The target is the putative sulfur carrier protein AF_0554: MITMSRRAESRQIEANEVLDIRGEVCPFTFIETKLKLEEMKSGEILRVIIDHEPAVRDVPRSVEQEGHEVLSVEKVGEKEWSILIKKK

The starting design is a 94-residue minibinder: PITPREERRGKRLVLAAFAALSEREQRRLKSNLVEVLREFPTGEEIRGLRRSLYRALATGDWREFGRHMRVAARRRPRAAAAVVRVFLTAALNQ

Predicted structure:
Amino acid sequence: MITMSRRAESRQIEANEVLDIRGEVCPFTFIETKLKLEEMKSGEILRVIIDHEPAVRDVPRSVEQEGHEVLSVEKVGEKEWSILIKKK
Amino acid sequence: PITPREERRGKRLVLAAFAALSEREQRRLKSNLVEVLREFPTGEEIRGLRRSLYRALATGDWREFGRHMRVAARRRPRAAAAVVRVFLTAALNQ
Repeated sequence: MITMSRRAESRQIEANEVLDIRGEVCPFTFIETKLKLEEMKSGEILRVIIDHEPAVRDVPRSVEQEGHEVLSVEKVGEKEWSILIKKK
Repeated sequence: PITPREERRGKRLVLAAFAALSEREQRRLKSNLVEVLREFPTGEEIRGLRRSLYRALATGDWREFGRHMRVAARRRPRAAAAVVRVFLTAALNQ
């Protein structure tokens, strides 16, 4: 049985799509996220994985300005963040 | 292919160019880059264009990036021109 901490609970949310863009910097972190969301259907959830700290603020703000919903922004490693986005 | 050092330098220069823009200019660049990248529908093509930009800024070799921008300009001339203007201006200010 897998033991779960409260910190790990949001990682259990299954995303419909995962976009791994570690190694990328602004503005490409937002741009690739936007292009991925455009391929998705309304209501689907995208998990974006980044390691560029400025994108932790830039990506959520930018996708919210376009009408999507940011469900979470979590640090999941030493230099790694996971952003969950619900496509509108 | 660029070296890891050239790639790191290219990324720093892209970030610096982006950070130097006002918030409104940043939104405009993002929108124009999205328009350009619609002409490159695969992830590999996107990575290729991005790598060519890093090479252009880090080394001064604009040939590959220029080719990508000319392809995009066929259908999206204003977006392509706007993207080139931002990064060419950044390069000239080095």

The site on the target combines a loop carrying G23, E24, V25, C26 and P27 with a helical surface bearing the hydrophobic F28, F30, I31 and L35. Polar and charged target residues, including E32, K34, E38, H52, D58 and S62, accompany them. All structures and binding effects here are computed rather than measured. Each variant is made from, and compared with, the best design so far, called the parent. Mutations are always in the binder.

R50, in helix 3, lies against the target's E24 and F28 and forms salt bridges with E24 and E32. Which direction does the predicted affinity move with R50L?

Prediction: Upward. Leucine keeps the contact with F28 and gives up the salt bridges, while the binder's L15 gains contact with the target's V25 and C26. A compact hydrocarbon probably suits the F28 ring better than a long, charged side chain. This variant becomes the parent.

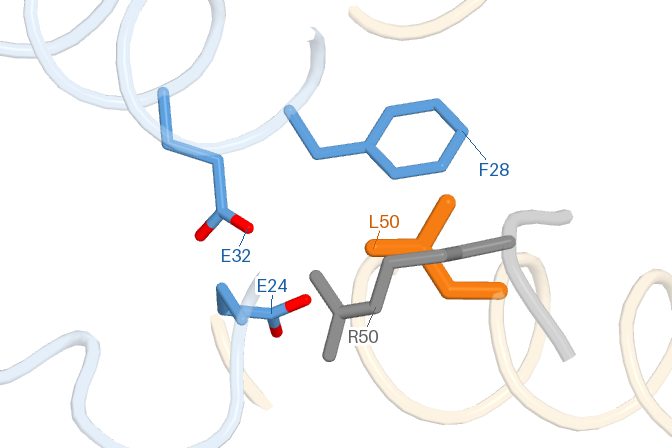
R50L beside target E24, F28 and E32, with the old side chain gray, the new one orange and the target's residues blue. Only one of the repeated predictions is pictured each time, with dashes for its possible hydrogen bonds; some don't hold up in repeat predictions, and the text doesn't count them.

F18, in helix 1, rests on the target's P27. Good or bad for modelled binding: F18P?

Prediction: Bad, by a wide margin. No reliable bound arrangement emerges. Proline removes the aromatic ring and cannot donate a backbone hydrogen bond, so it may disrupt the helix as well as the contact.

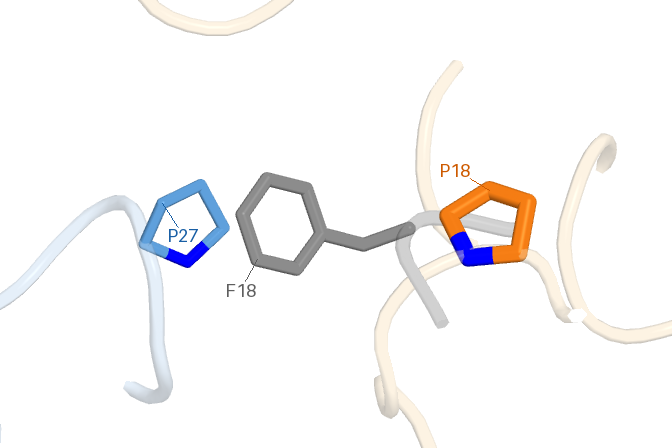
F18P beside target P27.

R38, in helix 2, forms a salt bridge with the target's E38. Verdict on R38L?

Prediction: Strongly detrimental. The salt bridge disappears, and leucine only grazes the target's L35. The same exchange helps at position 50, but here it seems to find too little hydrophobic surface to repay the lost charge pair.

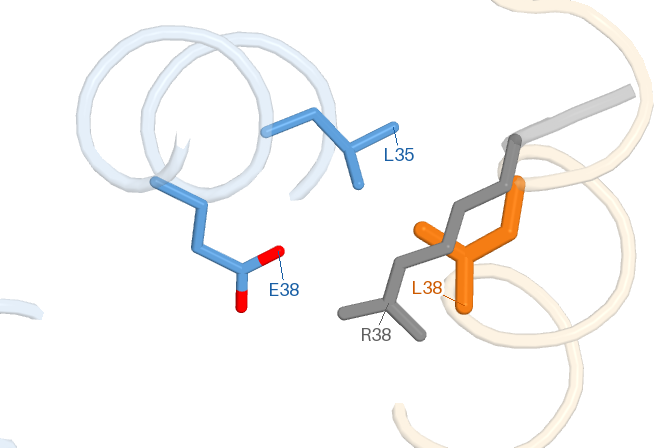
R38L beside target L35 and E38.

L53, in helix 3, lightly touches the target's F28 in the parent. Which way does computed affinity move with L53V?

Prediction: Downward. Valine also brushes F28, and the contacts do not explain the decline. Its shorter reach or lower preference for helices may contribute.

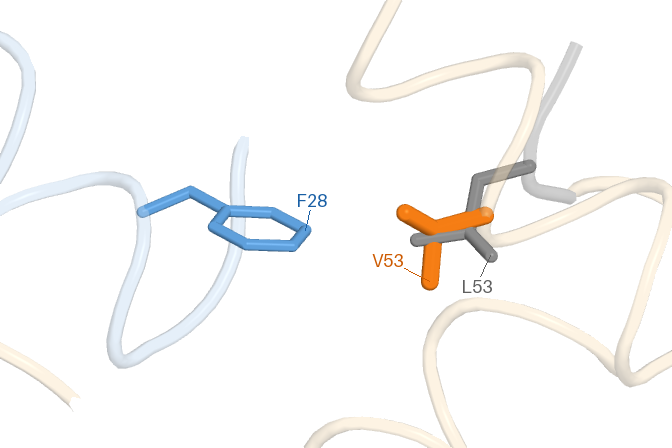
L53V beside target F28.

K11, in helix 1, hydrogen-bonds to the backbone of the target's G23 and lies against V25, while the binder's L53 grazes F28. Good or bad for predicted binding: K11L with L53Y?

Prediction: Very bad. The binder can no longer be placed with confidence. Leucine's side chain cannot make the hydrogen bond, and tyrosine may crowd F28. Either could be responsible.

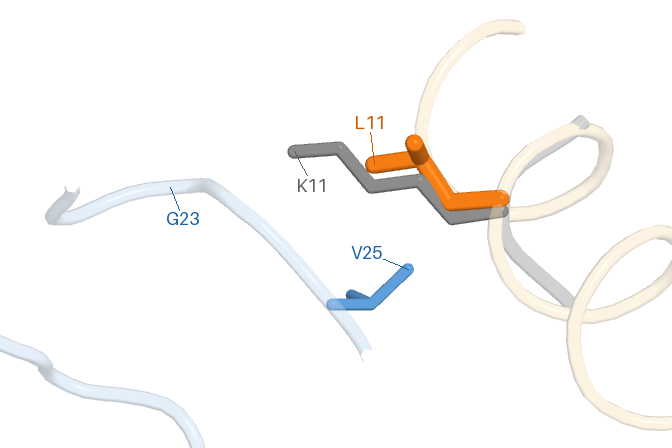
K11L beside target G23 and V25, with the variant laid onto the parent's pose.

V14, in helix 1, contacts the target's F28, and L33, in helix 2, contacts F28 and I31. Verdict on V14A with L33F?

Prediction: Strongly detrimental. The binder sits differently, with A14 hardly reaching F28 and F33 lying against the target's P27 and I31. Shrinking one neighbour of F28 while enlarging another plausibly spoils the fit, though their effects cannot be separated.

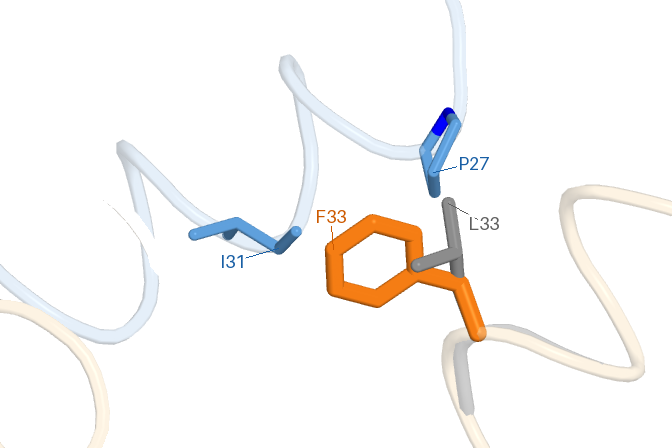
L33F beside target P27 and I31, with the parent laid onto the variant's pose.

K30, in helix 2, touches the target's P27 and F30 and pairs with D58. Y54, in helix 3, rests on the target's F28. Where does predicted affinity go with K30D and Y54T?

Prediction: Steeply downward, with no dependable model of the complex. Aspartate probably repels D58, and threonine offers F28 less surface than tyrosine. The loss belongs to the pair.

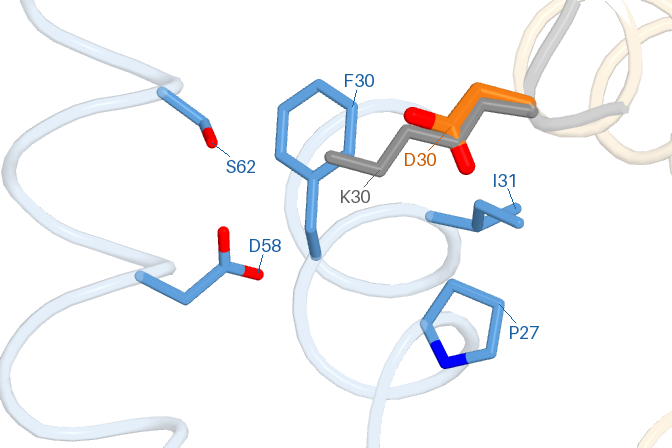
K30D near target P27, F30, D58 and S62, with the variant laid onto the parent's pose.

F18 sits against the target's P27, while G43, in helix 3, has no lasting contact with the target. Good or bad for computed binding: F18W with G43R?

Prediction: Good. W18 stays on P27, and R43 hydrogen-bonds to the backbone of the target's D20. The binder's K30 trades its P27 contact for a hydrogen bond to S62. A broader ring against proline, the added polar contact, or both may explain the gain. Both mutations join R50L in the parent.

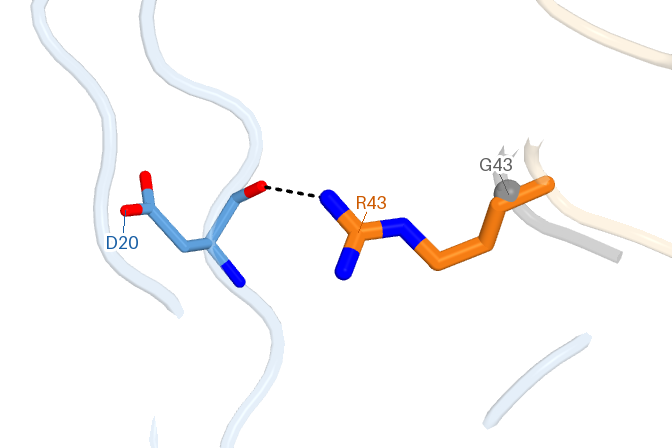
G43R beside target D20.

The binder's L33 meets the target's F28 and I31, and its Y54 also touches F28. Verdict on L33Y with Y54M?

Prediction: Highly detrimental. The binder finds no convincing placement. As with L33F, an aromatic ring at position 33 accompanies a large loss, which suggests limited room, but Y54M could also be the cause.

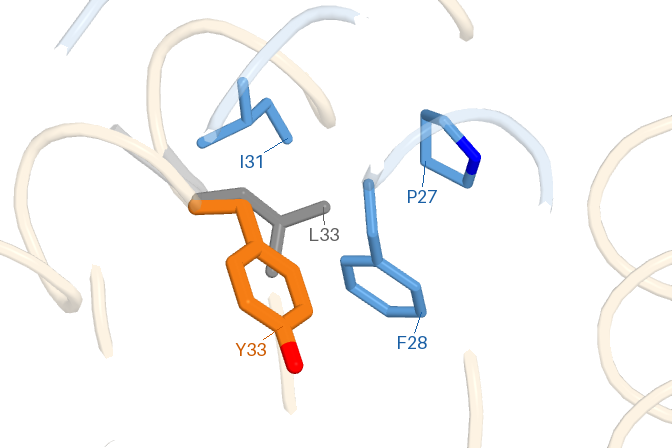
L33Y near target P27, F28 and I31, with the variant laid onto the parent's pose.

K11 engages the target's G23 backbone and V25, and I46, in helix 3, leans on the target's E32. Which direction does modelled affinity take with K11L and I46Y?

Prediction: Sharply downward. Y46 touches E32 and hydrogen-bonds to it. L11 keeps V25 but loses the bond to G23, and the binder's L15 leaves C26. The missing backbone bond is a plausible cause, although tyrosine's bulk may also cost something.

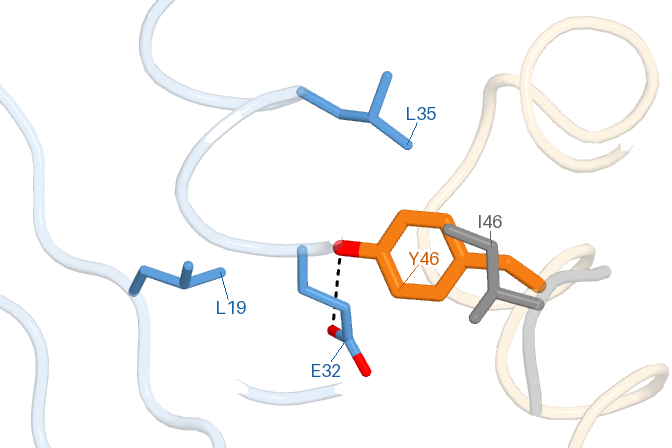
I46Y beside target L19, E32 and L35.

L15, in helix 1, contacts the target's V25, C26 and H52. The binder's K30 lies on F30, pairs with D58 and hydrogen-bonds to S62. Good or bad for predicted binding: L15R with K30R?

Prediction: Neither good nor bad. R30 reproduces lysine's contacts, and R15 keeps V25 and H52 while losing C26. Position 30 appears to accept either positive side chain. The parent is unchanged.

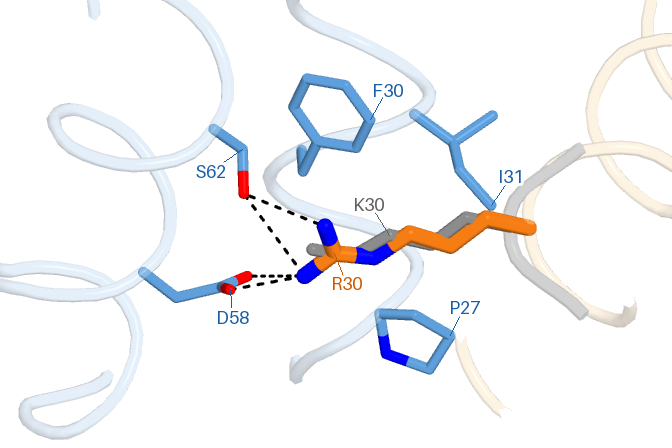
K30R near target F30, D58 and S62.

V34, in helix 2, sits against the target's I31 and K34, and the binder's L50 against F28. Verdict on V34L with L50H?

Prediction: Detrimental. L34 keeps K34 but exchanges I31 for the target's L35. H50 stays on F28 and hydrogen-bonds to E24 and E32. Losing I31 may hurt, as may returning a polar group to the side of F28.

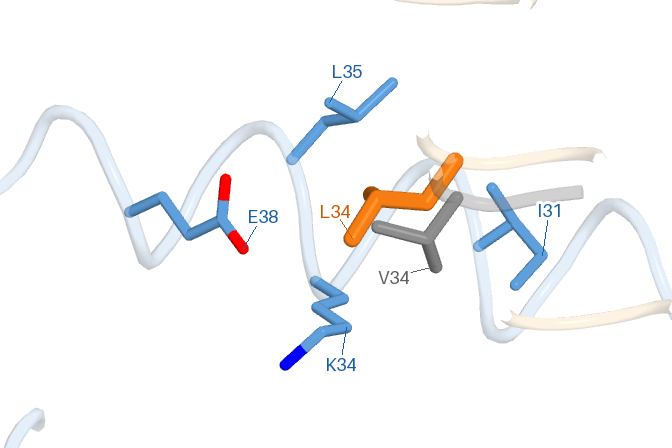
V34L beside target I31, K34, L35 and E38.

L50 rests on the target's F28 in a parent that now includes W18 and R43. Which way does predicted affinity move with L50R?

Prediction: Far downward. The salt bridges to E24 and E32 return, but the binder's K11, L15 and L33 lose their packing against V25, C26 and F28, respectively. Accommodating arginine seems to disturb the surrounding fit by more than its charge pairs are worth.

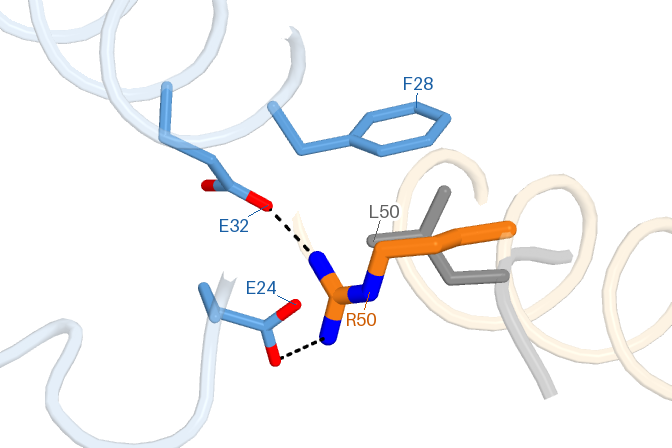
L50R beside target E24, F28 and E32.

K11 holds the target's G23 backbone and touches V25, while R47, in helix 3, only skims the target's E24. Good or bad for modelled binding: K11L with R47V?

Prediction: Very bad. L11 retains only V25, and V47 remains marginal. The binder's L15 loses C26 and its L53 loses F28, although R43 gains a salt bridge to E24. Every variant containing K11L fares much worse, which points to the lysine, though that mutation is never tested alone.

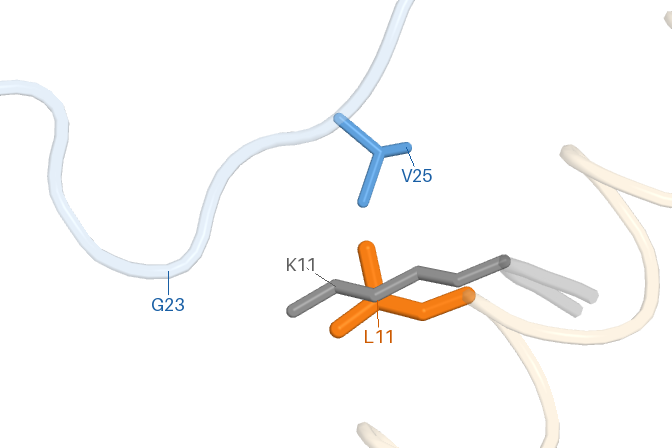
K11L beside target G23 and V25.

The binder's L15 lies against the target's V25, C26 and H52, and its I46 against E32. Verdict on L15S with I46R?

Prediction: Beneficial. R46 forms a salt bridge with E32 and also reaches the target's L35. S15 makes only faint contact, while the binder's V14 shifts from F28 to V25, W18 gains C26 and K30 regains P27. Matching the charge of E32 is an attractive explanation, but the smaller serine may also let helix 1 settle. Both mutations pass into the parent.

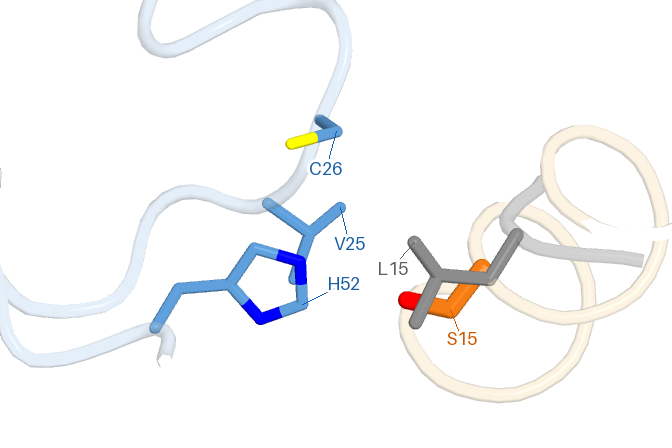
L15S beside target V25, C26 and H52.

S15 brushes the target's V25 and H52, and the binder's R24, in helix 2, has no persistent partner on the target. Where does computed affinity go with S15E and R24S?

Prediction: Nowhere; it stays about level. E15 makes fuller contact with V25 and H52, while the binder's R38 loses contact with L35. Filling this space seems to add little, and the parent stays.

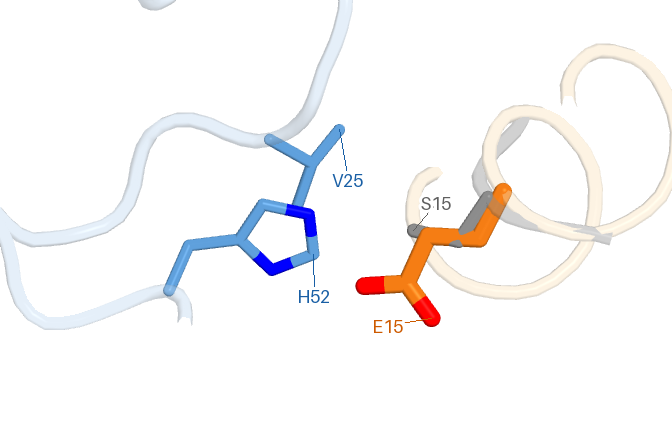
S15E beside target V25 and H52.

L37, in helix 2, contacts the target's F28 and I31, and the binder's L50 shares F28. Good or bad for predicted binding: L37F with L50A?

Prediction: Neither. F37 and A50 keep the same partners. The binder's Y54 gains F28 and R43 pairs with E24, while K30 loses P27. Both positions may tolerate nonpolar side chains of other sizes, or the changes may offset each other. Neither is kept.

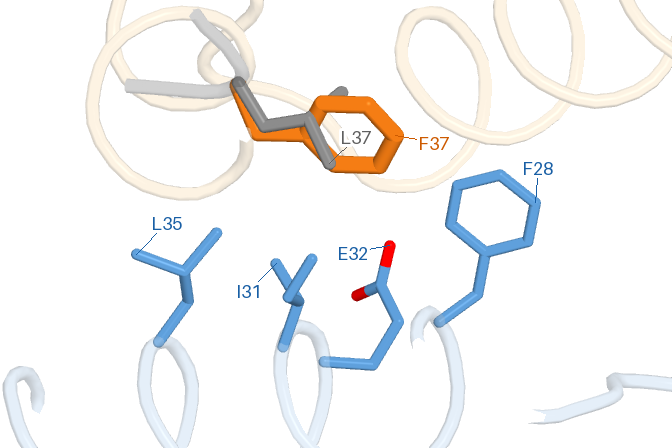
L37F near target F28, I31, E32 and L35.

The binder's S15 only just reaches the target's V25 and H52, and its R47 only just reaches E24. Verdict on S15N with R47K?

Prediction: Neutral. N15 grazes H52 and K47 grazes E24. These conservative changes probably matter little because the contacts are so light. The parent stands.

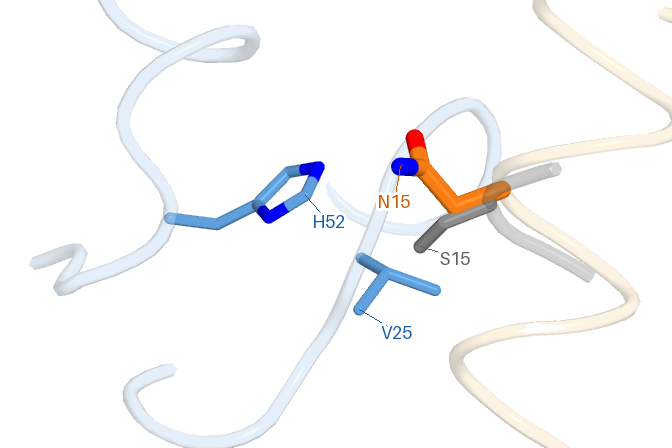
S15N beside target V25 and H52.

The best design overall carries L15S, F18W, G43R, I46R and R50L: PITPREERRGKRLVSAAWAALSEREQRRLKSNLVEVLREFPTREERRGLLRSLYRALATGDWREFGRHMRVAARRRPRAAAAVVRVFLTAALNQ

It is predicted to bind far better than the starting design, and its interface is modelled with confidence.

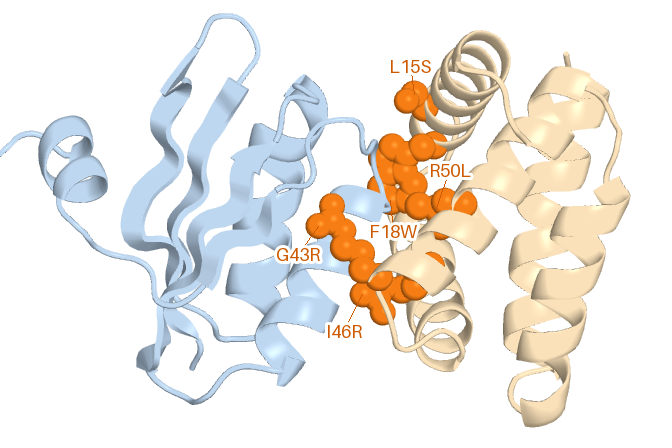
The whole final complex, with the target pale blue, the binder pale orange and the side chains that differ from the start as orange spheres.

The predictions favor a binder that covers the target's F28 and I31 with nonpolar side chains, here L33, V34, L37, L50 and L53. Along the target's loop, they favor an aromatic residue at binder position 18 against P27, with V14 on V25 and K11 reaching the G23 backbone. Around this core, they favor positive side chains at binder positions 30, 38 and 46, facing the target's D58, E38 and E32, and R43 at the D20 backbone. Of these, only R38 is tested alone. Position 15 appears to accept varied side chains.

The predictions disfavor proline at 18, leucine at 38, valine at 53 and arginine at 50, despite the salt bridges that arginine offers. On the weaker evidence of paired mutations, they also argue against leucine at 11, a negative charge at 30 and aromatic rings at 33.